Editing a minibinder against a HEPN domain-containing protein

The target is a HEPN domain-containing protein from Thermococci, possibly a single domain of it.

Target sequence: MEEEMLRKINEYIESGDEYFKEGDYRLAFRSYLEAMYSISVYLIYRDLGMLLPPSGALGMVKIRYPDIYEVVEKYLPYETRITSVDEAVVKSIREDLIKVYKENI

Starting binder, 72 residues: MGFVERVRAAVEELLELQRRTGEGGIFIPIGFRTLVNALGATSDPEERRQLKELFNAFADAAERIHDELQRR

Here is the predicted structure of the unmutated complex.
């Protein structure tokens, strides 16, 4: 279970990197955001034993890992404005995602 | 019905559910996740091209629905 969750996180990061290289910034951004959701699911399962859907897991991350939530929260407004995503936003979410990954995975 | 057409039907239903219910953006994130996962599930270039077009169309439609709901 945990190995599959980690694989999914890595696949989203890799897809994001490929889209970024291709200049497809909206898809790159969304792939990275899906990685953040997947990290949330993983951490809540690993540490609390709860298997939650992505939105529920992120809600628990707000309580259990407030520093991680503060990072993810910066990008949630783009869910309803993904057409406003540019290269700078993608670089920002990627940098934050890698830091969250390294510090918690 | 083909793979891309099944994905299109699913995300169009999510847009309609969001429009009809107005529920806090629950269905739009599911639609984006569906599209990202569908792109990861195929290596066929034509399917990928169609799914990327669908992704951008879904994103545009989702923004319009969000703006409409904000005016209520």
């Amino acid at each position: 279970m945990e190995e599959e969750m980690l694989r999914k996180i890595n696949e989203y990061i890799e897809s994001g990197d490929e889209y970024f290289k291709e200049g497809d910034y909206r898809l790159a951004f969304r792939s990275y955001l899906e990685a953040m959701y997947s990290i949330s699911v993983y951490l809540i399962y690993r540490d609390l034993g709860m298997l939650l859907p992505p939105s529920g897991a992120l809600g628990m991350v707000k309580i259990r890992y407030p520093d991680i939530y503060e990072v993810v929260e910066k990008y949630l407004p783009y869910e309803t404005r993904i057409t406003s995503v540019d290269e700078a936003v993608v670089k920002s979410i990627r940098e934050d995602l890698i830091k969250v990954y390294k510090e918690n995975i | 019905m083909g793979f891309v057409e099944r994905v299109r039907a699913a995300v169009e239903e999510l847009l309609e559910l969001q429009r009809r219910t107005g529920e806090g953006g629950i269905f739009i994130p599911i639609g984006f996740r569906t599209l990202v996962n569908a792109l990861g599930a195929t290596s066929d270039p034509e399917e990928r091209r169609q799914l990327k077009e669908l992704f951008n169309a879904f994103a545009d439609a989702a923004e319009r629905i969000h703006d409409e709901l904000q005016r209520r």

The site is largely helical and includes target Tyr12, Tyr19, Glu22, Arg26, Leu27, Arg30, Glu34 and the stretch from Glu79 to Thr83. The binder meets it with helices 2 and 3. All structures and outcomes here are computed, not measured. Each trial edits the baseline, meaning the best binder so far.

Trial 1 changes leucine 39 to isoleucine and glutamate 63 to aspartate. Leu39, in helix 2, rests on target Leu27. Glu63, in helix 3, pairs with target Arg81 and hydrogen-bonds to Thr83 and the backbone of Ile82 and Thr83. Is predicted binding diminished?

Result: Yes, diminished. Ile39 still touches target Leu27. Asp63 keeps target Arg81 and Thr83 but loses the bonds to the Ile82 and Thr83 backbone, perhaps for lack of reach. Either edit could be responsible.

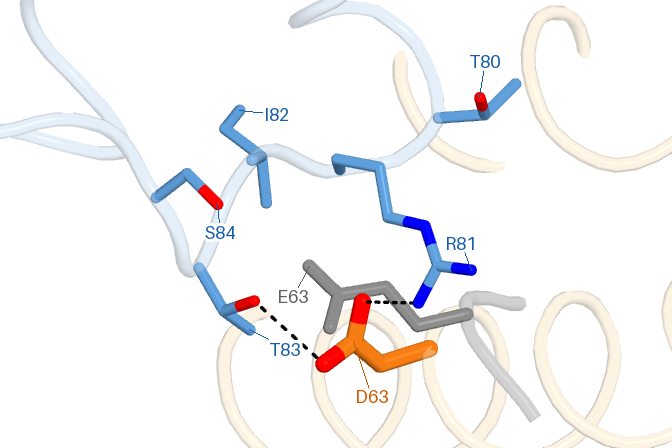
Glutamate 63 to aspartate near target Arg81 and Thr83, with the old side chain gray, the new one orange and target residues blue. Here and below, any dashes link polar atoms that lie close in one sampled model; only those that persist from model to model count as bonds in the text.

Trial 2 changes glycine 25 to glutamate and aspartate 60 to glutamate. Gly25, in helix 2, has no lasting target contact; Asp60, in helix 3, grazes target Arg26 and Thr83. How does the variant stack up on predicted binding?

Result: Ahead, and both edits enter the baseline. Glu60 forms a salt bridge with target Arg26, while Glu25 finds no steady partner. The longer reach at 60 is a plausible cause, though not isolated.

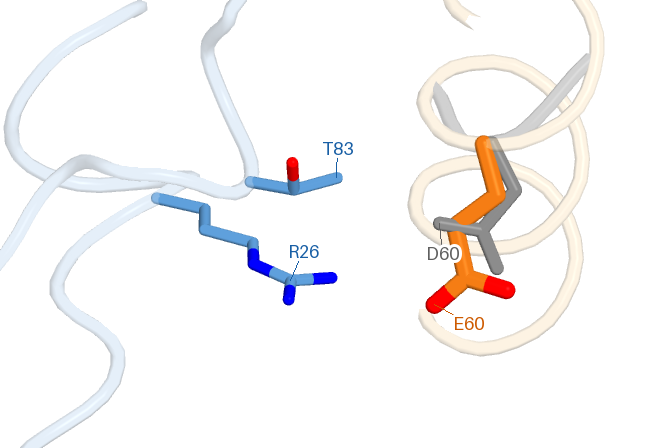
Aspartate 60 to glutamate near target Arg26 and Thr83.

Trial 3 changes leucine 39 to isoleucine and glutamate 60 back to aspartate. The old residues meet target Leu27 and Arg26, respectively. Does this improve modelled binding?

Result: No, it makes it worse. Ile39 touches target Tyr19 and Leu27, Asp60 lacks the salt bridge, and binder Arg48 loses its hydrogen bond to target Tyr19. Either loss might matter.

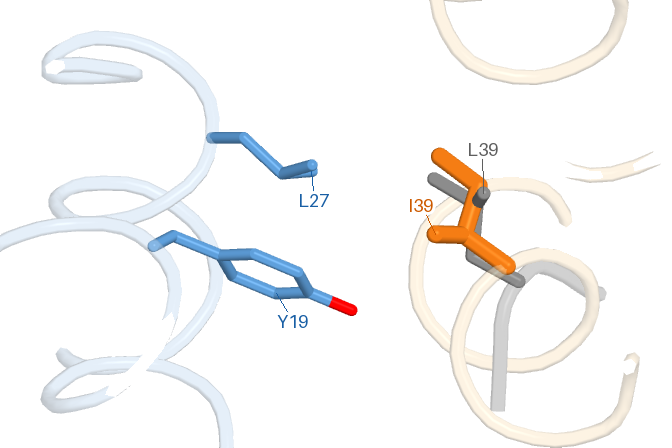
Leucine 39 to isoleucine near target Tyr19 and Leu27.

Trial 4 changes only leucine 39 to isoleucine, beside target Leu27. Where does the variant land in the prediction?

Result: Below the baseline. Ile39 adds target Tyr19, but binder Pro29, Arg48 and Phe55 lose contacts with target Glu79, Tyr19 and Ile82, respectively. Branching close to the backbone may unsettle the wider fit.

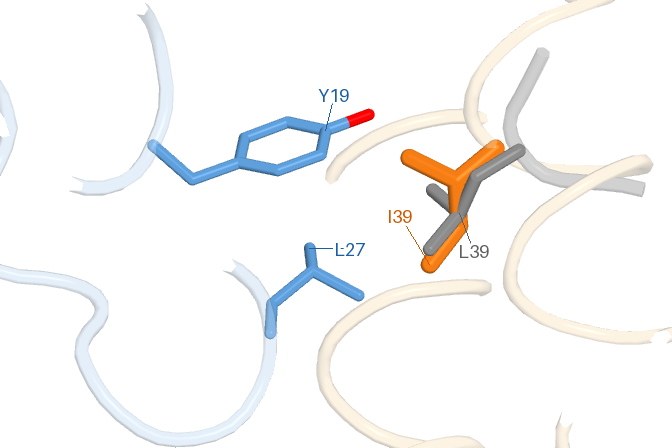
Leucine 39 to isoleucine, with target Tyr19 and Leu27.

Trial 5 changes lysine 52 to glutamate and alanine 59 to methionine, both in helix 3. Lys52 pairs with target Glu22 and lies against Leu27; Ala59 brushes target Ile82. By prediction, does the pair help, hurt or stay neutral?

Result: It hurts greatly. Glu52 puts a negative charge beside target Glu22, and Met59 presses on target Arg26, Ile82 and Thr83. Repulsion and crowding are both plausible.

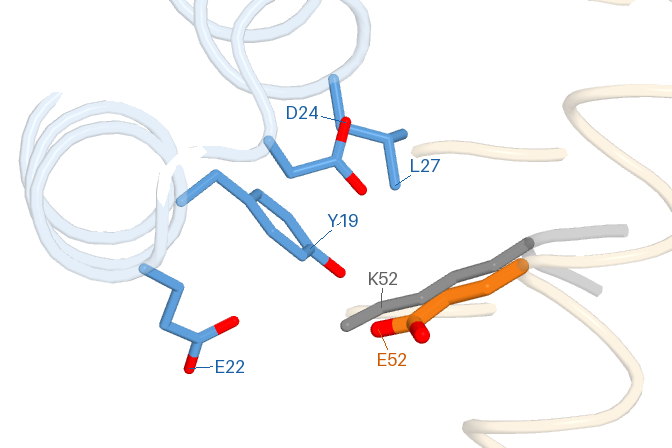
Lysine 52 to glutamate near target Glu22, Asp24 and Leu27.

Trial 6 changes arginine 48 to leucine and glutamate 63 to glutamine. Arg48, in helix 3, hydrogen-bonds to target Tyr19; Glu63 touches target Thr80 and Arg81 and bonds to Thr83. Would the variant be expected to outcompete the baseline?

Result: No, it would plausibly lose by a wide margin. Its placement on the target is uncertain, so contacts cannot explain the drop.

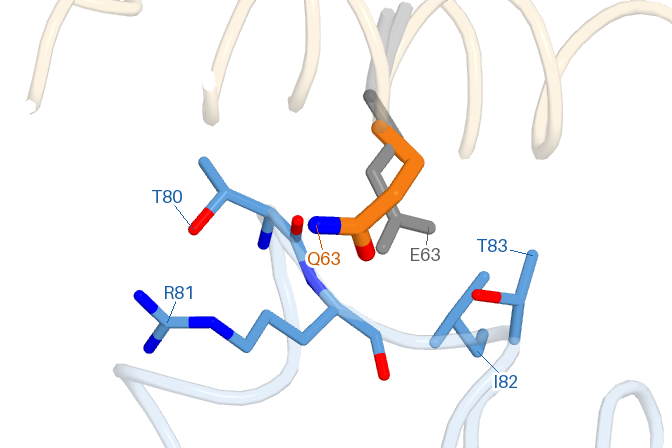
Glutamate 63 to glutamine, laid onto the earlier design's pose beside target Thr80 through Thr83.

Trial 7 changes phenylalanine 55 to leucine. This helix 3 ring nestles among target Arg26, Leu27, Arg30 and Ile82. Is computed binding diminished?

Result: Yes, diminished. Leu55 retains only target Leu27. The broad ring probably spans a surface that a smaller hydrophobic side chain cannot cover.

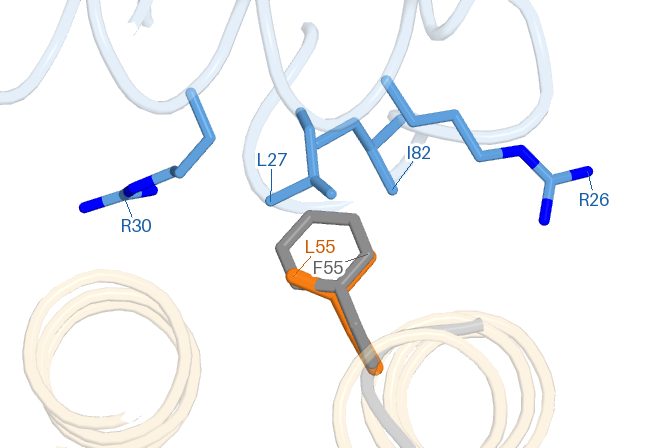
Phenylalanine 55 to leucine among target Arg26, Leu27, Arg30 and Ile82.

Trial 8 changes glutamate 60 to valine and glutamate 63 to leucine. Glu60 pairs with target Arg26, and Glu63 bonds to target Thr83. How does predicted binding compare with the baseline?

Result: Behind it. Val60 only skims target Thr83, and Leu63 leans on target Arg81. Nonpolar contact apparently fails to repay the lost salt bridge and hydrogen bond.

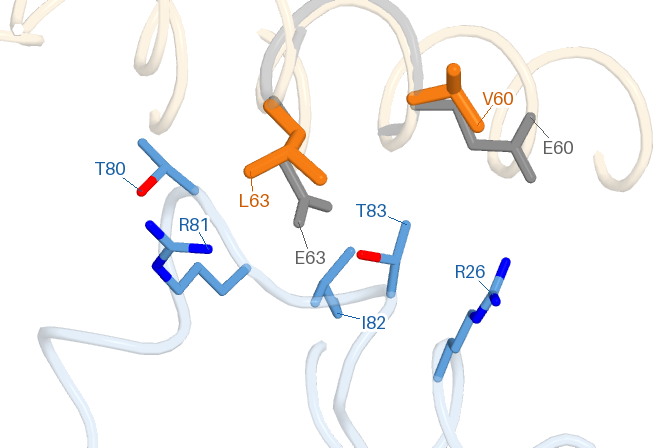
Glutamate 63 to leucine and glutamate 60 to valine near target Arg26, Arg81 and Thr83.

Trial 9 changes valine 36 to glutamate and asparagine 56 to aspartate. Val36, in helix 2, sits against target Tyr12 and Arg30; Asn56, in helix 3, hydrogen-bonds to target Arg26. Does predicted binding improve?

Result: No, it becomes much worse. Glu36 and Asp56 form salt bridges with target Arg30 and Arg26, respectively, but Glu36 leaves target Tyr12 and lies near Glu34. Lost packing and repulsion may outweigh the bridges, though Asp56 could also contribute.

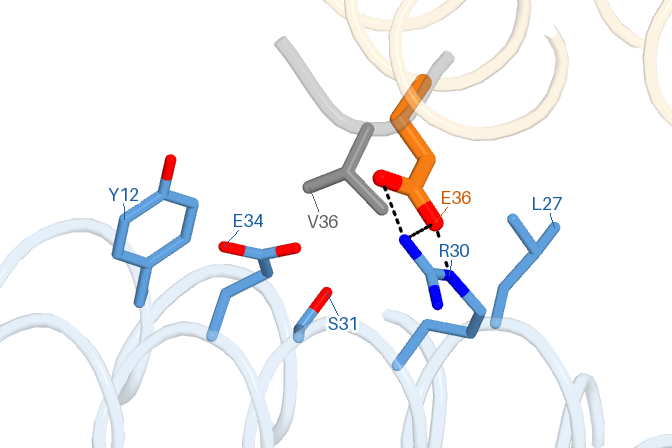
Valine 36 to glutamate near target Tyr12, Arg30 and Glu34.

Trial 10 changes histidine 66 to glutamine, where helix 3 touches target Thr80. Is the computed effect helpful, harmful or neutral?

Result: Neutral, so the baseline stays. Gln66 makes no persistent target contact, suggesting that the histidine's contact contributes little.

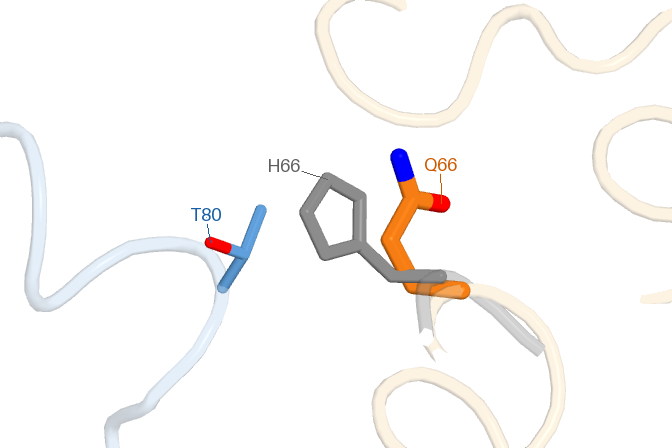
Histidine 66 to glutamine near target Thr80.

Trial 11 changes phenylalanine 55 to valine and glutamate 63 to aspartate. Phe55 spans target Arg26, Leu27, Arg30 and Ile82; Glu63 meets target Thr80, Arg81 and Thr83. Where does the prediction place this variant?

Result: Far below the baseline. Val55 reaches only target Leu27, while Asp63 pairs with target Arg81 and bonds to Thr83. Trial 7 suggests that losing the ring explains part of the drop.

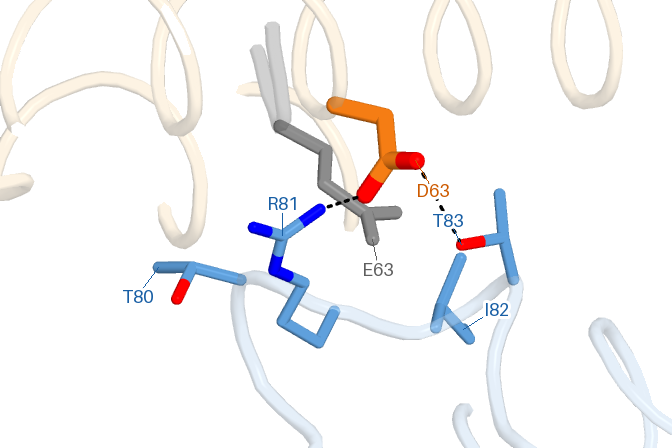
Glutamate 63 to aspartate beside target Thr80 through Thr83.

Trial 12 changes asparagine 56 to glutamine and alanine 59 to proline. Asn56 bonds to target Arg26, and Ala59 grazes target Ile82. Is the pair predicted to help, hurt or make no difference?

Result: It hurts severely. Neither new residue holds a target contact, and binder Glu60 loses its bridge to target Arg26. Proline lacks a backbone amide hydrogen and may distort helix 3, but its effect is not isolated.

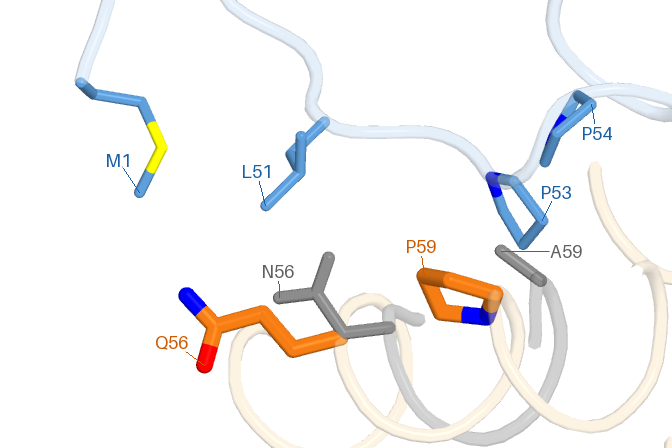
Alanine 59 to proline and asparagine 56 to glutamine, with the old binder laid onto the new pose and target Met1, Leu51, Pro53 and Pro54 drawn.

Trial 13 changes phenylalanine 32 to glutamine. Phe32, in helix 2, lies against target Arg30 and Ile82. Would the variant be expected to outcompete the baseline?

Result: Yes, plausibly, and it becomes the baseline. Gln32 keeps that packing and adds hydrogen bonds to target Arg30 and the Glu79 backbone. An amide can both donate and accept hydrogen bonds, which likely suits this partly polar spot.

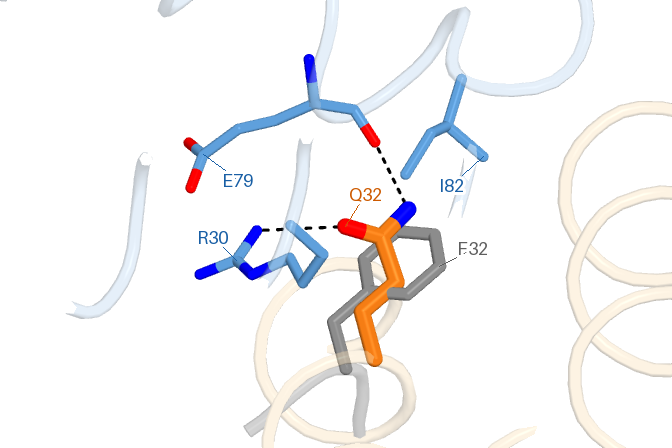
Phenylalanine 32 to glutamine near target Arg30, Glu79 and Ile82.

Trial 14 changes asparagine 56 to glutamine and glutamate 63 to histidine. Asn56 bonds to target Arg26; in this baseline, Glu63 bonds to target Thr83 and the Ile82 and Thr83 backbone. Is modelled binding diminished?

Result: Yes, sharply. Gln56 keeps the bond to target Arg26, whereas His63 merely touches target Thr83. The lost hydrogen bonds make position 63 the likelier cause, without clearing position 56.

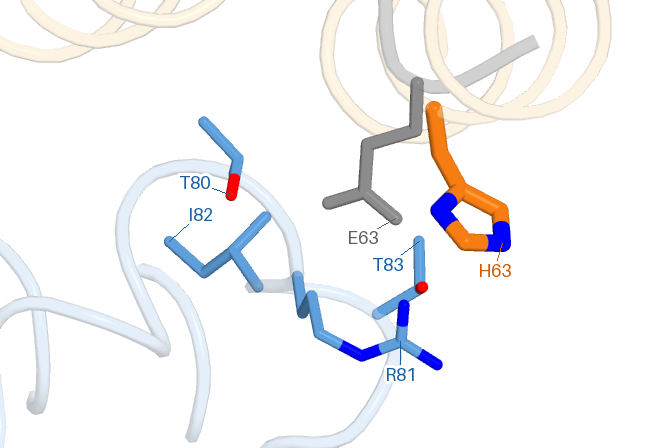
Glutamate 63 to histidine beside target Thr80 through Thr83.

Trial 15 changes alanine 59 to glutamine. Ala59 makes only glancing contact with target Ile82 and Thr83. How does the variant stack up on computed binding?

Result: Behind the baseline. Gln59 settles against target Ile82, while binder Gln32 loses that contact and binder Glu60 loses target Thr83. The added bulk may push its neighbors off the target.

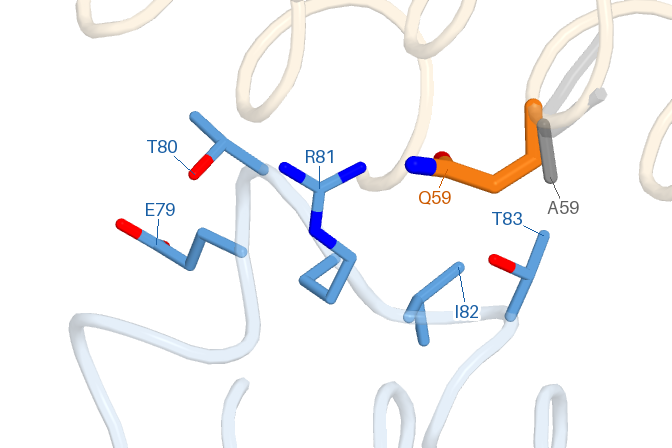
Alanine 59 to glutamine beside target Glu79 through Thr83.

Trial 16 changes glutamate 63 to alanine. Glu63 touches target Thr80 and Arg81 and hydrogen-bonds at Ile82 and Thr83. Does this improve predicted binding?

Result: No, it worsens it. Ala63 scarcely reaches target Thr83, and the hydrogen bonds vanish. This lone edit supports a role for the glutamate's carboxylate.

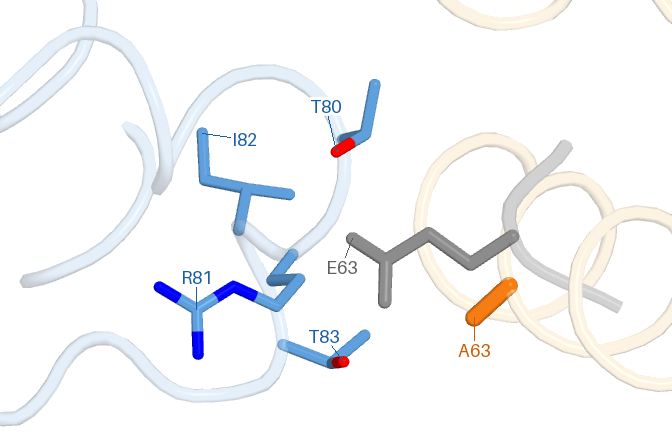
Glutamate 63 to alanine beside target Thr80 through Thr83.

Trial 17 changes alanine 59 to tyrosine, where the methyl group brushes target Ile82 and Thr83. Where does the variant land on modelled binding?

Result: Far below the baseline. Tyr59 meets target Arg26 and bonds to the Thr83 backbone. However, binder Gln32 and Phe55 lose target Ile82, and Gln32 loses its bond to target Glu79. Crowding again seems likely.

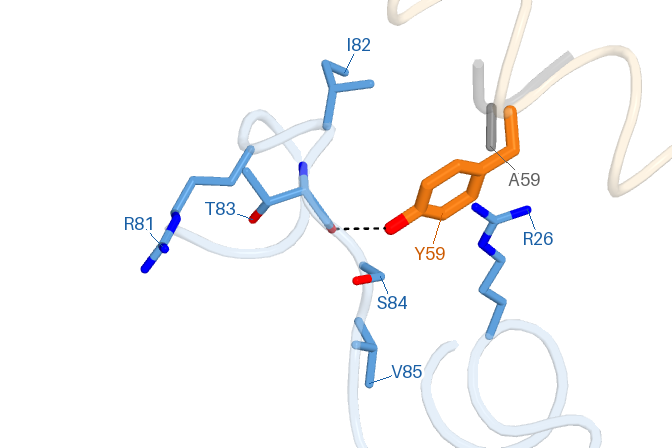
Alanine 59 to tyrosine near target Arg26, Ile82 and Thr83.

Trial 18 changes asparagine 37 to aspartate. Asn37, in helix 2, hydrogen-bonds to target Tyr12. By prediction, does the edit help, hurt or stay neutral?

Result: Neutral, and it is not kept. Asp37 preserves the bond, probably because either side chain can accept one from a tyrosine hydroxyl.

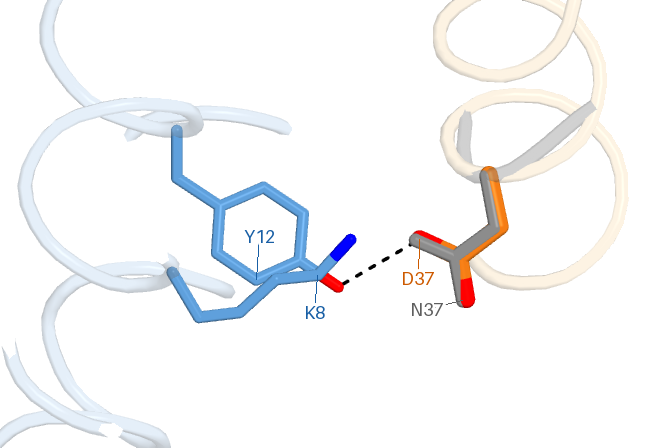
Asparagine 37 to aspartate near target Lys8 and Tyr12.

Trial 19 changes glutamate 60 to histidine. Glu60 bridges to target Arg26 and touches Thr83. Would the variant be expected to outcompete the baseline?

Result: Plausibly not; they look evenly matched, and the baseline stays. His60 hydrogen-bonds to target Arg26 and still touches Thr83, so polar reach may matter more here than negative charge.

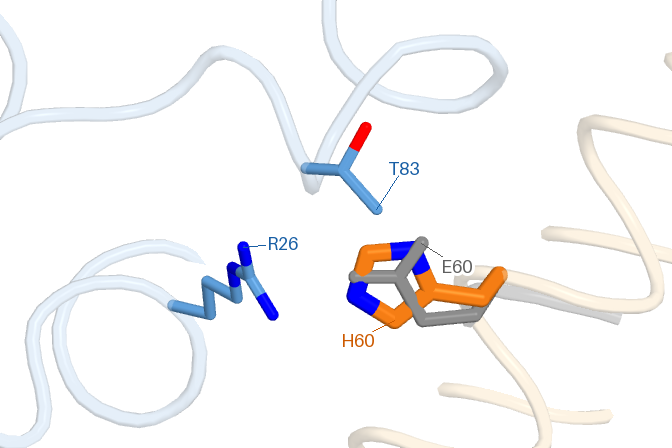
Glutamate 60 to histidine near target Arg26 and Thr83.

The best design comes from trial 13 and carries glycine 25 to glutamate, phenylalanine 32 to glutamine and aspartate 60 to glutamate. It is predicted to bind better than the start, with a confidently modelled interface.

Final sequence: MGFVERVRAAVEELLELQRRTGEGEIFIPIGQRTLVNALGATSDPEERRQLKELFNAFAEAAERIHDELQRR

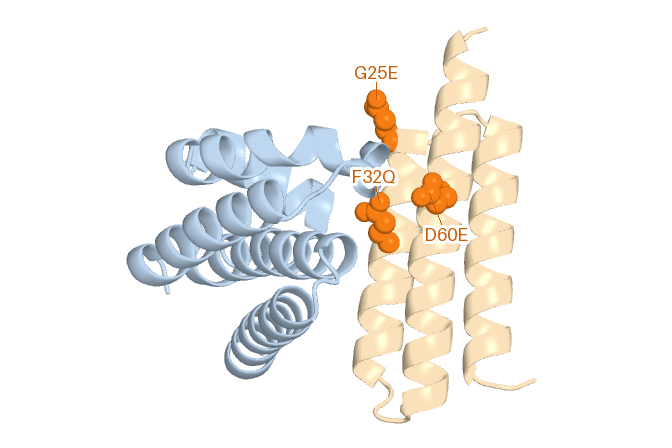
The final complex, with the target pale blue, the binder pale orange and side chains that differ from the start as orange spheres.

For this target, the predictions favor a binder with a broad ring at 55 over target Leu27 and Ile82, glutamate at 63 bonding to the target backbone at Ile82 and Thr83, and glutamine at 32 linking target Arg30 and Glu79. They favor small alanine at 59, leucine over isoleucine at 39, and apparently a polar residue at 60 that reaches target Arg26. Binder Val36, Arg48, Lys52 and Asn56 seem worth keeping, though the evidence comes only from paired edits. Aspartate at 37 and glutamine at 66 are tolerated. The predictions argue against shrinking 55, replacing the glutamate at 63 or adding bulk at 59, and more tentatively against proline in helix 3 or acidic side chains beside target Glu22 and Glu34.